# Side-chain changes in a nanobody against a bacterial catechol 2,3-dioxygenase-like enzyme

The starting design was a nanobody that sat against the target, a bacterial catechol 2,3-dioxygenase-like enzyme of the lactoylglutathione lyase family, mainly through its CDR3 loop. All structures and outcomes here are computer predictions, not measurements. Residues are numbered sequentially along each chain, not by an antibody scheme.

Target sequence: MAPQVSALDHLVLTVSDPEASVAFYTRVLGMRAERFLPADGTTRTALLFGAQKINLHVAGSEFAPHARAPRPGSADLCFLSPAPLSDWRAHLGALGVAVEEGPVPRTGATGPILSIYVRDPDGNLIEIANPAP

Starting design: QVQLVESGGGLVQAGGSLRLSCAASGRTFSGLIMAWFRQAPGKEREFVAAVRRSGSTEYADSVKGRFTISRDNAKNTVFLQMNSLKPEDTAVYYCAAALFDVEKFVPEGQDYWGQGTQVTVSS

Modelled complex:
């Protein structure tokens, strides 16, 4: 049997301002931030949610190995949430964060989803989705 | 951490002018979205003016044409020039800073606040 991958463990976002990204992903999306200091002495940041994480690289200071053309604002990411989109709209409104689109139906990895869209500090497209019944 | 310190408040007659300053310290100023809010006695804190990282500005309708916000990134300072002051402009003015952009400036979207400076406009 040929070997297979089983899950996406993490991804890397290249960001212009890691403090802005941390503020957005923690305060708006409810992720947890961890900072750690590898052997090279540079501070590294991860954003944790569920069983996954996003590692941050600062644009122009990416540590090797990295994507061939790392660019802030080049990602489209979809996150599932068990919280109803009505709660998300209230939360986003209380923070002044724009909802760019939605609710709209979309096709998710395991079935249909209902989605709203926001932008993060670098302009990455962030989809927040409920599974549809 | 960011510390914000306002100055330039005081007593002025209606029709007069004041210039508020807010000095920022603790991180790169050019990465912050800077704003002024105000709070009159018995009222909620309300948006006055903002200047984004790009230099683009936004104003509350009540102050458009009379107030000008500007920033000097070399001096880590944001300013609010207030002209044609009216008694209803009387309030404590707060400098605020945010780490991420928003479409609507509300107090809950700000990451850092100054202590406030009193502006009193007499009739």
């Amino acid at each position: 049997m040929a070997p297979q991958v089983s899950a996406l463990d993490h991804l890397v976002l290249t960001v212009s301002d890691p403090e802005a990204s941390v503020a957005f992903y923690t305060r708006v999306l409810g992720m947890r931030a961890e900072r750690f200091l590898p052997a090279d002495g540079t501070t590294r940041t991860a954003l944790l949610f569920g069983a996954q994480k996003i590692n941050l690289h600062v644009a122009g200071s990416e540590f090797a190995p990295h994507a061939r053309a790392p660019r802030p604002g080049s990602a489209d990411l979809c996150f599932l949430s068990p919280a109803p989109l009505s709660d998300w709209r209230a939360h986003l409104g209380a923070l002044g964060v724009a909802v760019e689109e939605g609710p709209v139906p979309r096709t998710g990895a395991t079935g249909p989803i209902l989605s709203i869209y926001v932008r993060d500090p670098d302009g990455n497209l962030i989809e927040i989705a409920n599974p549809a019944p | 951490q960011v510390q914000l310190v306002e100055s330039g408040g005081g007593l002025v007659q209606a029709g007069g002018s004041l210039r508020l300053s807010c000095a920022a310290s603790g991180r790169t100023f050019s990465g912050l979205i800077m704003a002024w809010f105000r709070q009159a006695p018995g009222k909620e804190r309300e948006f006055v003016a903002a200047v984004r990282r790009s230099g683009s500005t936004e104003y509350a309708d009540s102050v458009k044409g009379r107030f000008t916000i500007s920033r000097d990134n070399a001096k880590n300072t944001v300013f609010l020039q207030m002209n044609s002051l009216k008694p209803e402009d009387t309030a404590v003015y707060y400098c605020a800073a945010a780490l991420f952009d928003v479409e609507k400036f509300v107090p809950e979207g700000q990451d850092y606040w100054g202590q406030g400076t009193q502006v009193t406009v007499s009739s």

In CDR3, Leu99 and Phe100 lay on a helical stretch of the target between Glu19 and Val28, while Val102, Glu103 and Val106 met the target segment from Leu95 to Ala98. The binder's Glu108 and Asp111 engaged target Arg27. The binder's own Arg27, in CDR1, formed salt bridges with target Asp17 and Glu19.

1. Glu103Phe/Gln110Asp gave a large predicted loss, and the binder could no longer be placed with confidence. Glu103 had lain against target Ala98 and formed a backbone-to-backbone hydrogen bond with Gly96, while Gln110 only grazed target Arg27. An aromatic ring may have disturbed that backbone pairing, but neither change was tested alone.

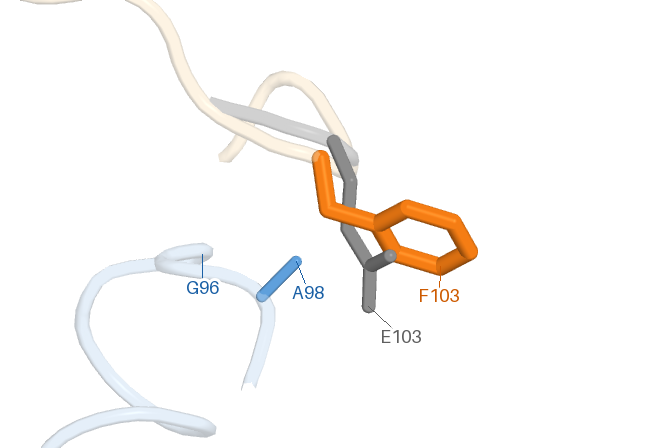
Glu103Phe beside target Gly96 and Ala98, with the old side chain in gray, the new one in orange and target residues in blue. The close-ups each come from a single predicted structure, whose polar contacts are dashed; a bond that most other predictions lack is treated as absent in the text.

2. Glu108Lys/Gln110Ser was predicted to be harmless but no improvement, and was not kept. Lys108 retained the hydrogen bond to target Arg27, which came from the binder's backbone and so could survive a charge reversal. Ser110 remained peripheral. In CDR1, Arg27 lost its salt bridges, while Ser30 gained a hydrogen bond to target Asp17.

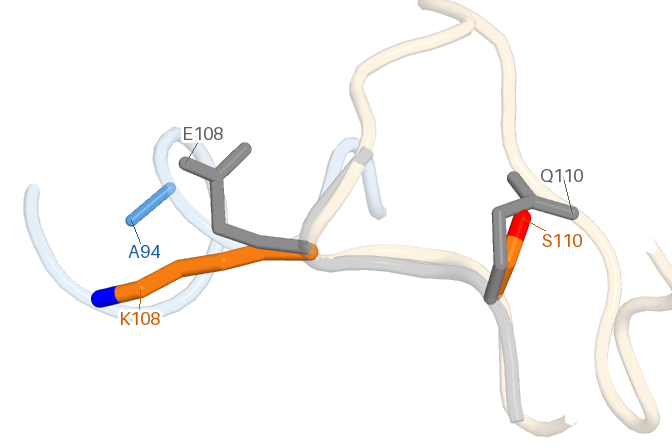
Glu108Lys/Gln110Ser with target Ala94.

3. With Arg27Tyr/Glu108Tyr, the modelled interface deteriorated sharply and no reliable pose remained. Tyrosine lacks the positive charge with which the binder's Arg27 had paired with target Asp17 and Glu19. Because variant 2 had tolerated losing those salt bridges, the added rings may also have mattered.

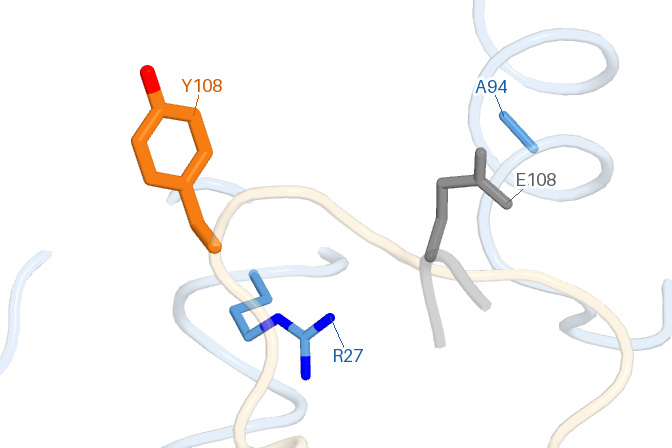
Glu108Tyr near target Arg27 and Ala94, laid onto the earlier design's pose.

4. Phe100Pro/Glu103Asn was predicted to be very harmful, leaving the pose uncertain. Phe100 had packed against target Ala23, Phe24 and Val28. Proline offers much less nonpolar surface and constrains the backbone, although the shorter side chain at 103 could have shared the blame.

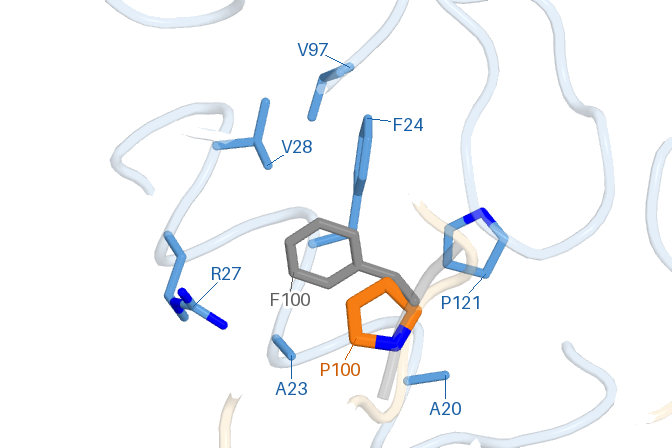
Phe100Pro facing target Ala23, Phe24, Val28 and their neighbours, laid onto the earlier design's pose.

5. Val102Pro/Glu108Met produced a large predicted loss, with no dependable placement. Val102 had rested on target Gly96, next to the backbone bond made by Glu103. Proline might have distorted this stretch, but its effect could not be separated from that of removing the charge at 108.

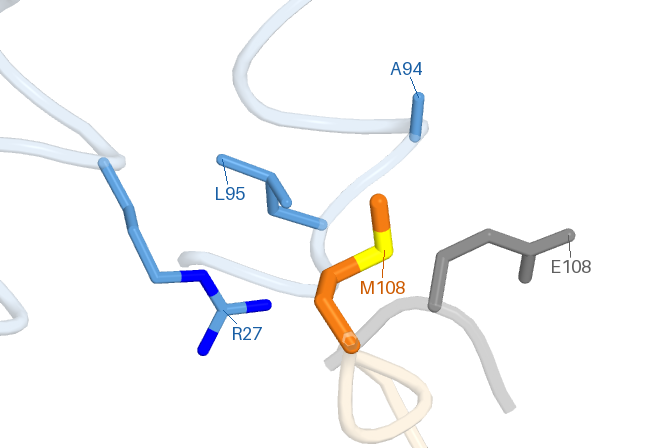
Glu108Met near target Arg27, Ala94 and Leu95, laid onto the earlier design's pose.

6. Val102Lys was predicted to be strongly harmful, and the pose became unreliable. A compact nonpolar side chain probably suited the close approach to target Gly96 better than a long cationic one, which might also have been repelled by target Arg27.

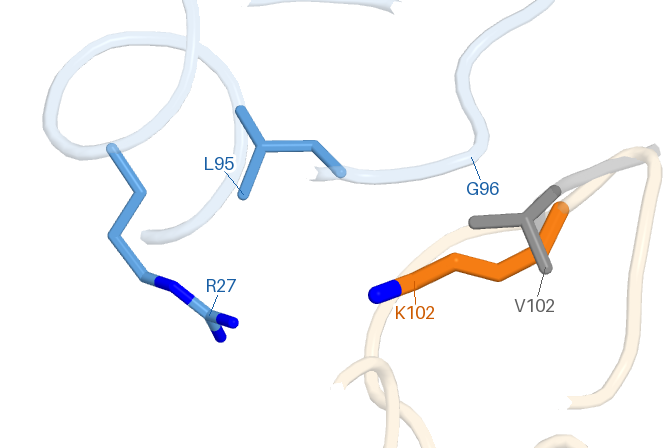
Val102Lys with target Arg27, Leu95 and Gly96.

7. After Leu99Glu, the modelled interface deteriorated greatly and the binder had no settled position. Leu99 had covered target Glu19, Ala20 and Ala23. In this design, a carboxylate was plausibly unwelcome so close to the acidic Glu19.

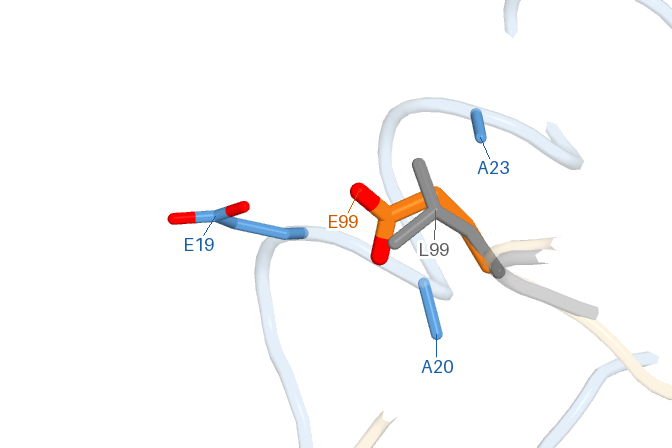
Leu99Glu with target Glu19, Ala20 and Ala23.

8. Gly31Asn/Glu103Leu brought a large predicted loss and an uncertain pose. Gly31, in CDR1, had scarcely reached target Asp17, whereas Glu103 had anchored CDR3 at target Gly96 and Ala98. Every replacement of Glu103 had now accompanied a loss, though always with a second change.

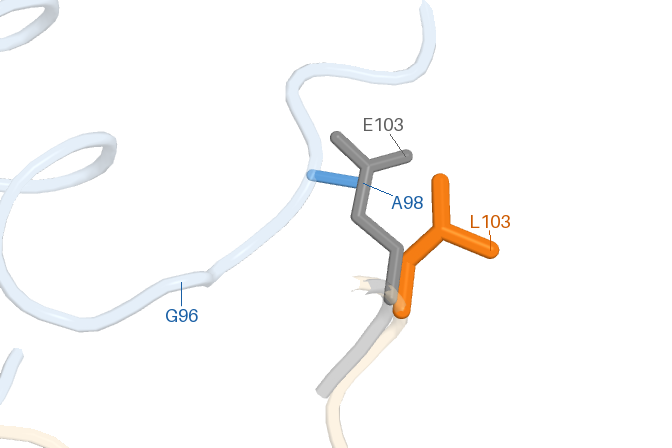
Glu103Leu with target Gly96 and Ala98.

9. Phe100Val was predicted to be highly harmful, and no trustworthy pose emerged. Valine kept the nonpolar character but was probably too short to span target Ala23, Phe24 and Val28 as the ring had.

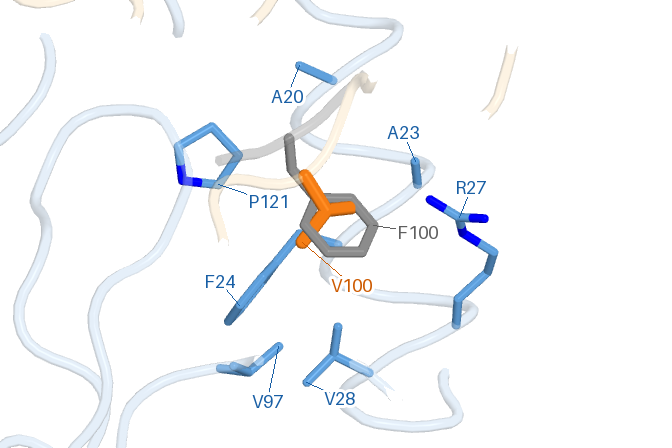
Phe100Val facing target Ala23, Phe24, Val28 and their neighbours.

10. Phe100Leu gave a clear predicted loss, milder than with valine, though the pose was again doubtful. The order of phenylalanine, leucine and valine suggested that this hydrophobic patch on the target rewarded size and perhaps a flat aromatic face.

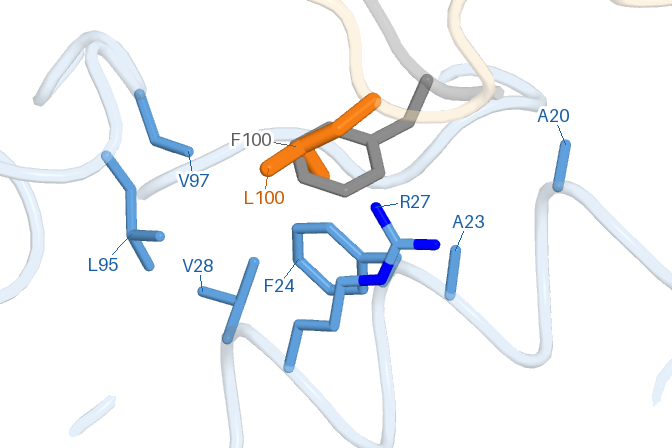
Phe100Leu facing target Ala23, Phe24, Val28 and their neighbours.

11. With Leu99Ile, the modelled interface deteriorated severely and could not be confidently defined. Isoleucine matches leucine in size and hydrophobicity but branches nearer the backbone. That shape may have fitted poorly against target Glu19, Ala20 and Ala23, or altered the loop.

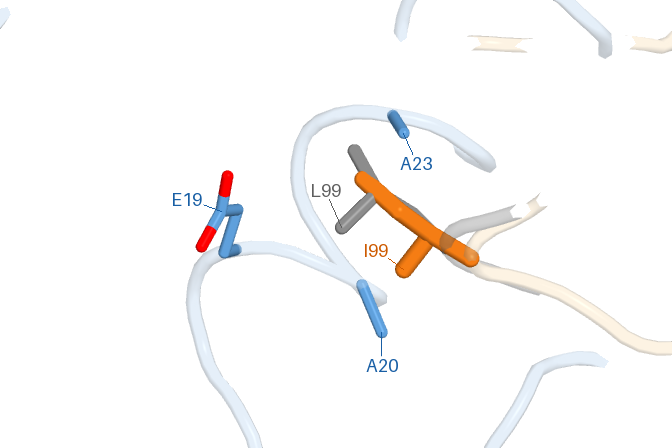
Leu99Ile with target Glu19, Ala20 and Ala23.

12. Val106Pro yielded a predicted gain and became the best design so far. Valine had packed only against target Leu95, whereas proline also reached Ala94 and Gly96, and Phe100 now touched target Val97. The ring probably fitted the end of this target helix and may have stiffened CDR3 in a useful shape.

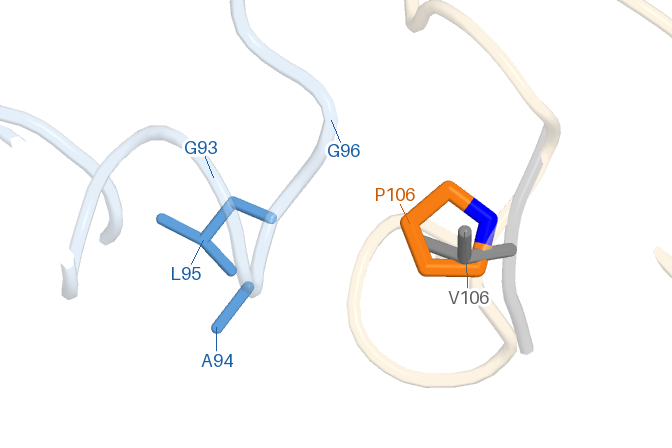
Val106Pro with target Gly93, Ala94, Leu95 and Gly96.

13. Leu99Glu, now alongside Pro106, was predicted to be very harmful and gave no credible pose. The better packing at 106 apparently could not offset exchanging leucine for an acid beside target Glu19.

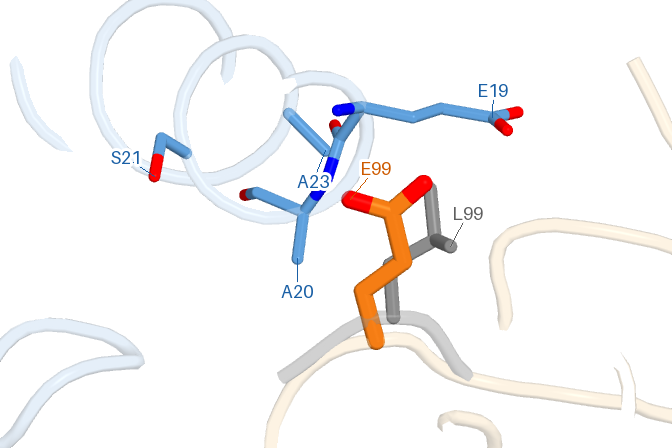
Leu99Glu near target Glu19, Ala20, Ser21 and Ala23, laid onto the earlier design's pose.

14. Asp101His/Pro106Val caused a large predicted loss and left the placement in doubt. It removed the proline that had packed against target Ala94, Leu95 and Gly96. Since the starting design had tolerated Val106, His101 probably contributed too, although the slight contact of Asp101 with target Gly96 did not explain why.

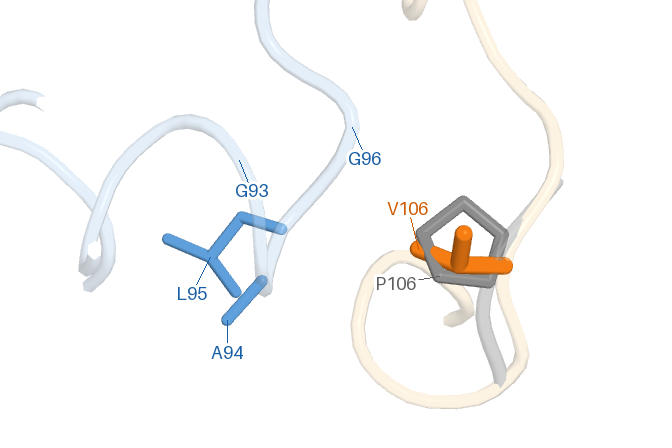
Pro106Val with target Gly93, Ala94, Leu95 and Gly96.

15. With Gly31Lys, the modelled interface improved, and this variant, retaining Pro106, became the best design so far. Glycine had made no consistent contact, but lysine packed against target Asp17. Its positive charge plausibly suited this acidic edge, although no salt bridge from it was seen. Phe100 also exchanged its contact with target Val97 for one with Pro121.

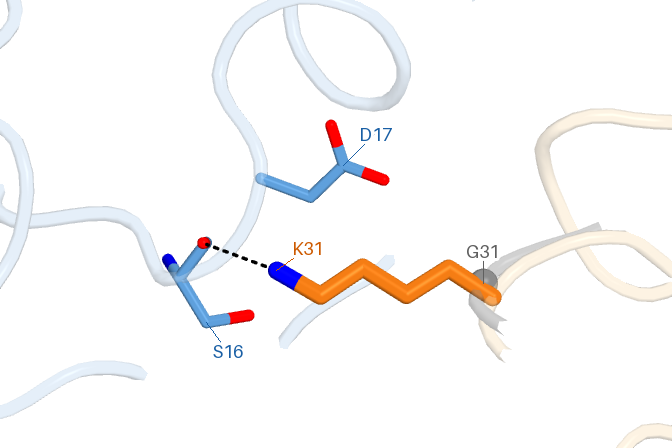
Gly31Lys with target Ser16 and Asp17.

16. Phe29Val/Leu99Glu was predicted to be helpful, and both changes joined Lys31 and Pro106 in the best design so far. Neither side chain at binder position 29 touched the target consistently. Glu99 packed against target Glu19 and Ala23 but lay close to the like-charged Asp17. Target Glu19 lost its salt bridge with binder Arg27 and a hydrogen bond with binder Tyr112, while Phe100 returned to target Val97 and Asp111 packed against target Arg27. These contacts did not explain the gain. Lys31 may have offset the added charge, or Val29 may have reshaped CDR1, making room for a change that had twice been unfavorable.

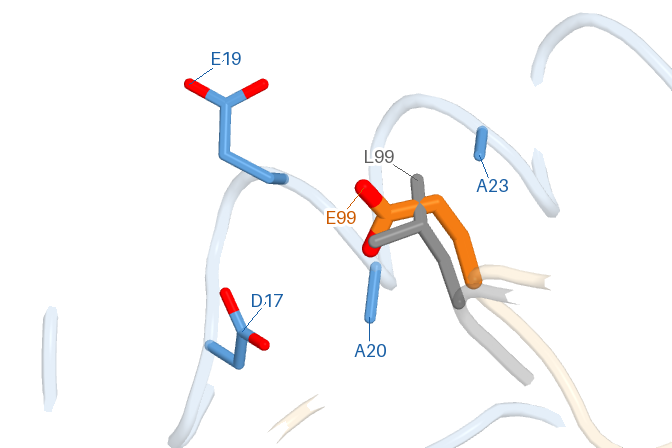
Leu99Glu with target Asp17, Glu19, Ala20 and Ala23.

17. Glu108Ser led to a large predicted loss, and confidence in the pose disappeared. Besides its backbone bond to target Arg27, Glu108 had packed against target Ala94. Lysine had been tolerated in variant 2, whereas variants with tyrosine or methionine had not, so a long side chain with a charged tip may have been what this position needed.

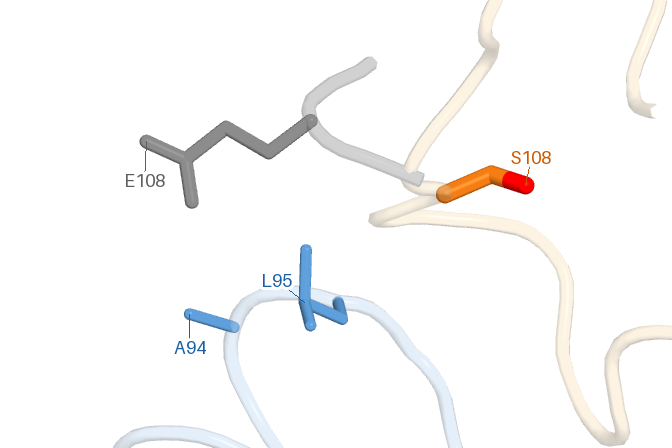
Glu108Ser near target Ala94 and Leu95, laid onto the earlier design's pose.

18. With Asp111Asn, the modelled interface clearly deteriorated. Asparagine still packed against target Arg27, but a neutral hydrogen bond replaced the salt bridge. Pro106 also lost contact with target Leu95, and Glu99 came close to the like-charged target Glu19. A restored salt bridge from binder Arg27 to Glu19 did not compensate, suggesting that the charge at 111 mattered.

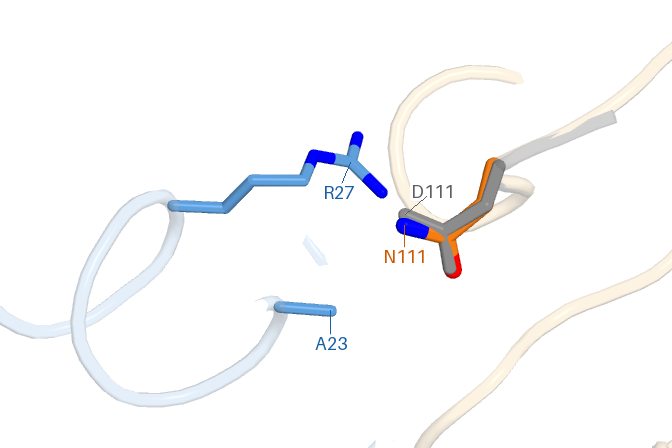
Asp111Asn with target Ala23 and Arg27.

The best design overall was variant 16, carrying Phe29Val/Gly31Lys/Leu99Glu/Val106Pro. It had a confidently modelled interface and showed a large predicted gain over the starting design.

Final design: QVQLVESGGGLVQAGGSLRLSCAASGRTVSKLIMAWFRQAPGKEREFVAAVRRSGSTEYADSVKGRFTISRDNAKNTVFLQMNSLKPEDTAVYYCAAAEFDVEKFPPEGQDYWGQGTQVTVSS

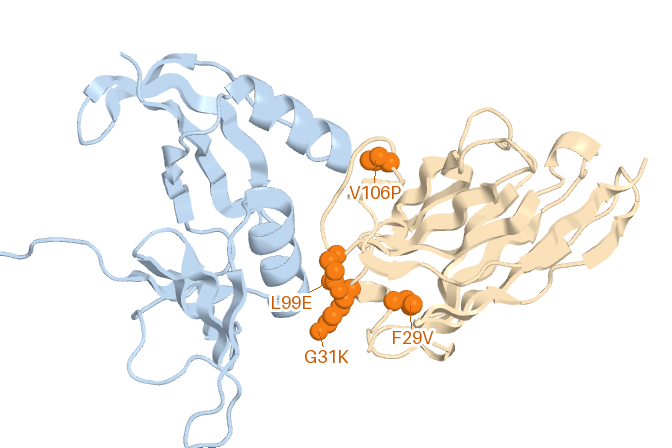
The whole final complex, with the target in pale blue, the binder in pale orange and the side chains that differ from the start as orange spheres.

For this target, the predictions favored a large aromatic side chain at binder position 100, covering target Ala23, Phe24, Val28 and Val97. Around target Leu95 to Ala98, they favored compact Val102, proline at 106 and the backbone pairing of Glu103, whose side chain was never tested alone. Target Arg27 was best met by an acid at 111 and by the backbone of a long, charged residue at 108. Near target Asp17 and Glu19, the predictions favored lysine at 31, with the binder's Arg27 retained. Position 99 depended on context: leucine served in the earlier designs, and glutamate was favored only together with Val29 and Lys31. The predictions argued against smaller side chains at 100, isoleucine at 99, lysine at 102, serine at 108 and removing the charge at 111.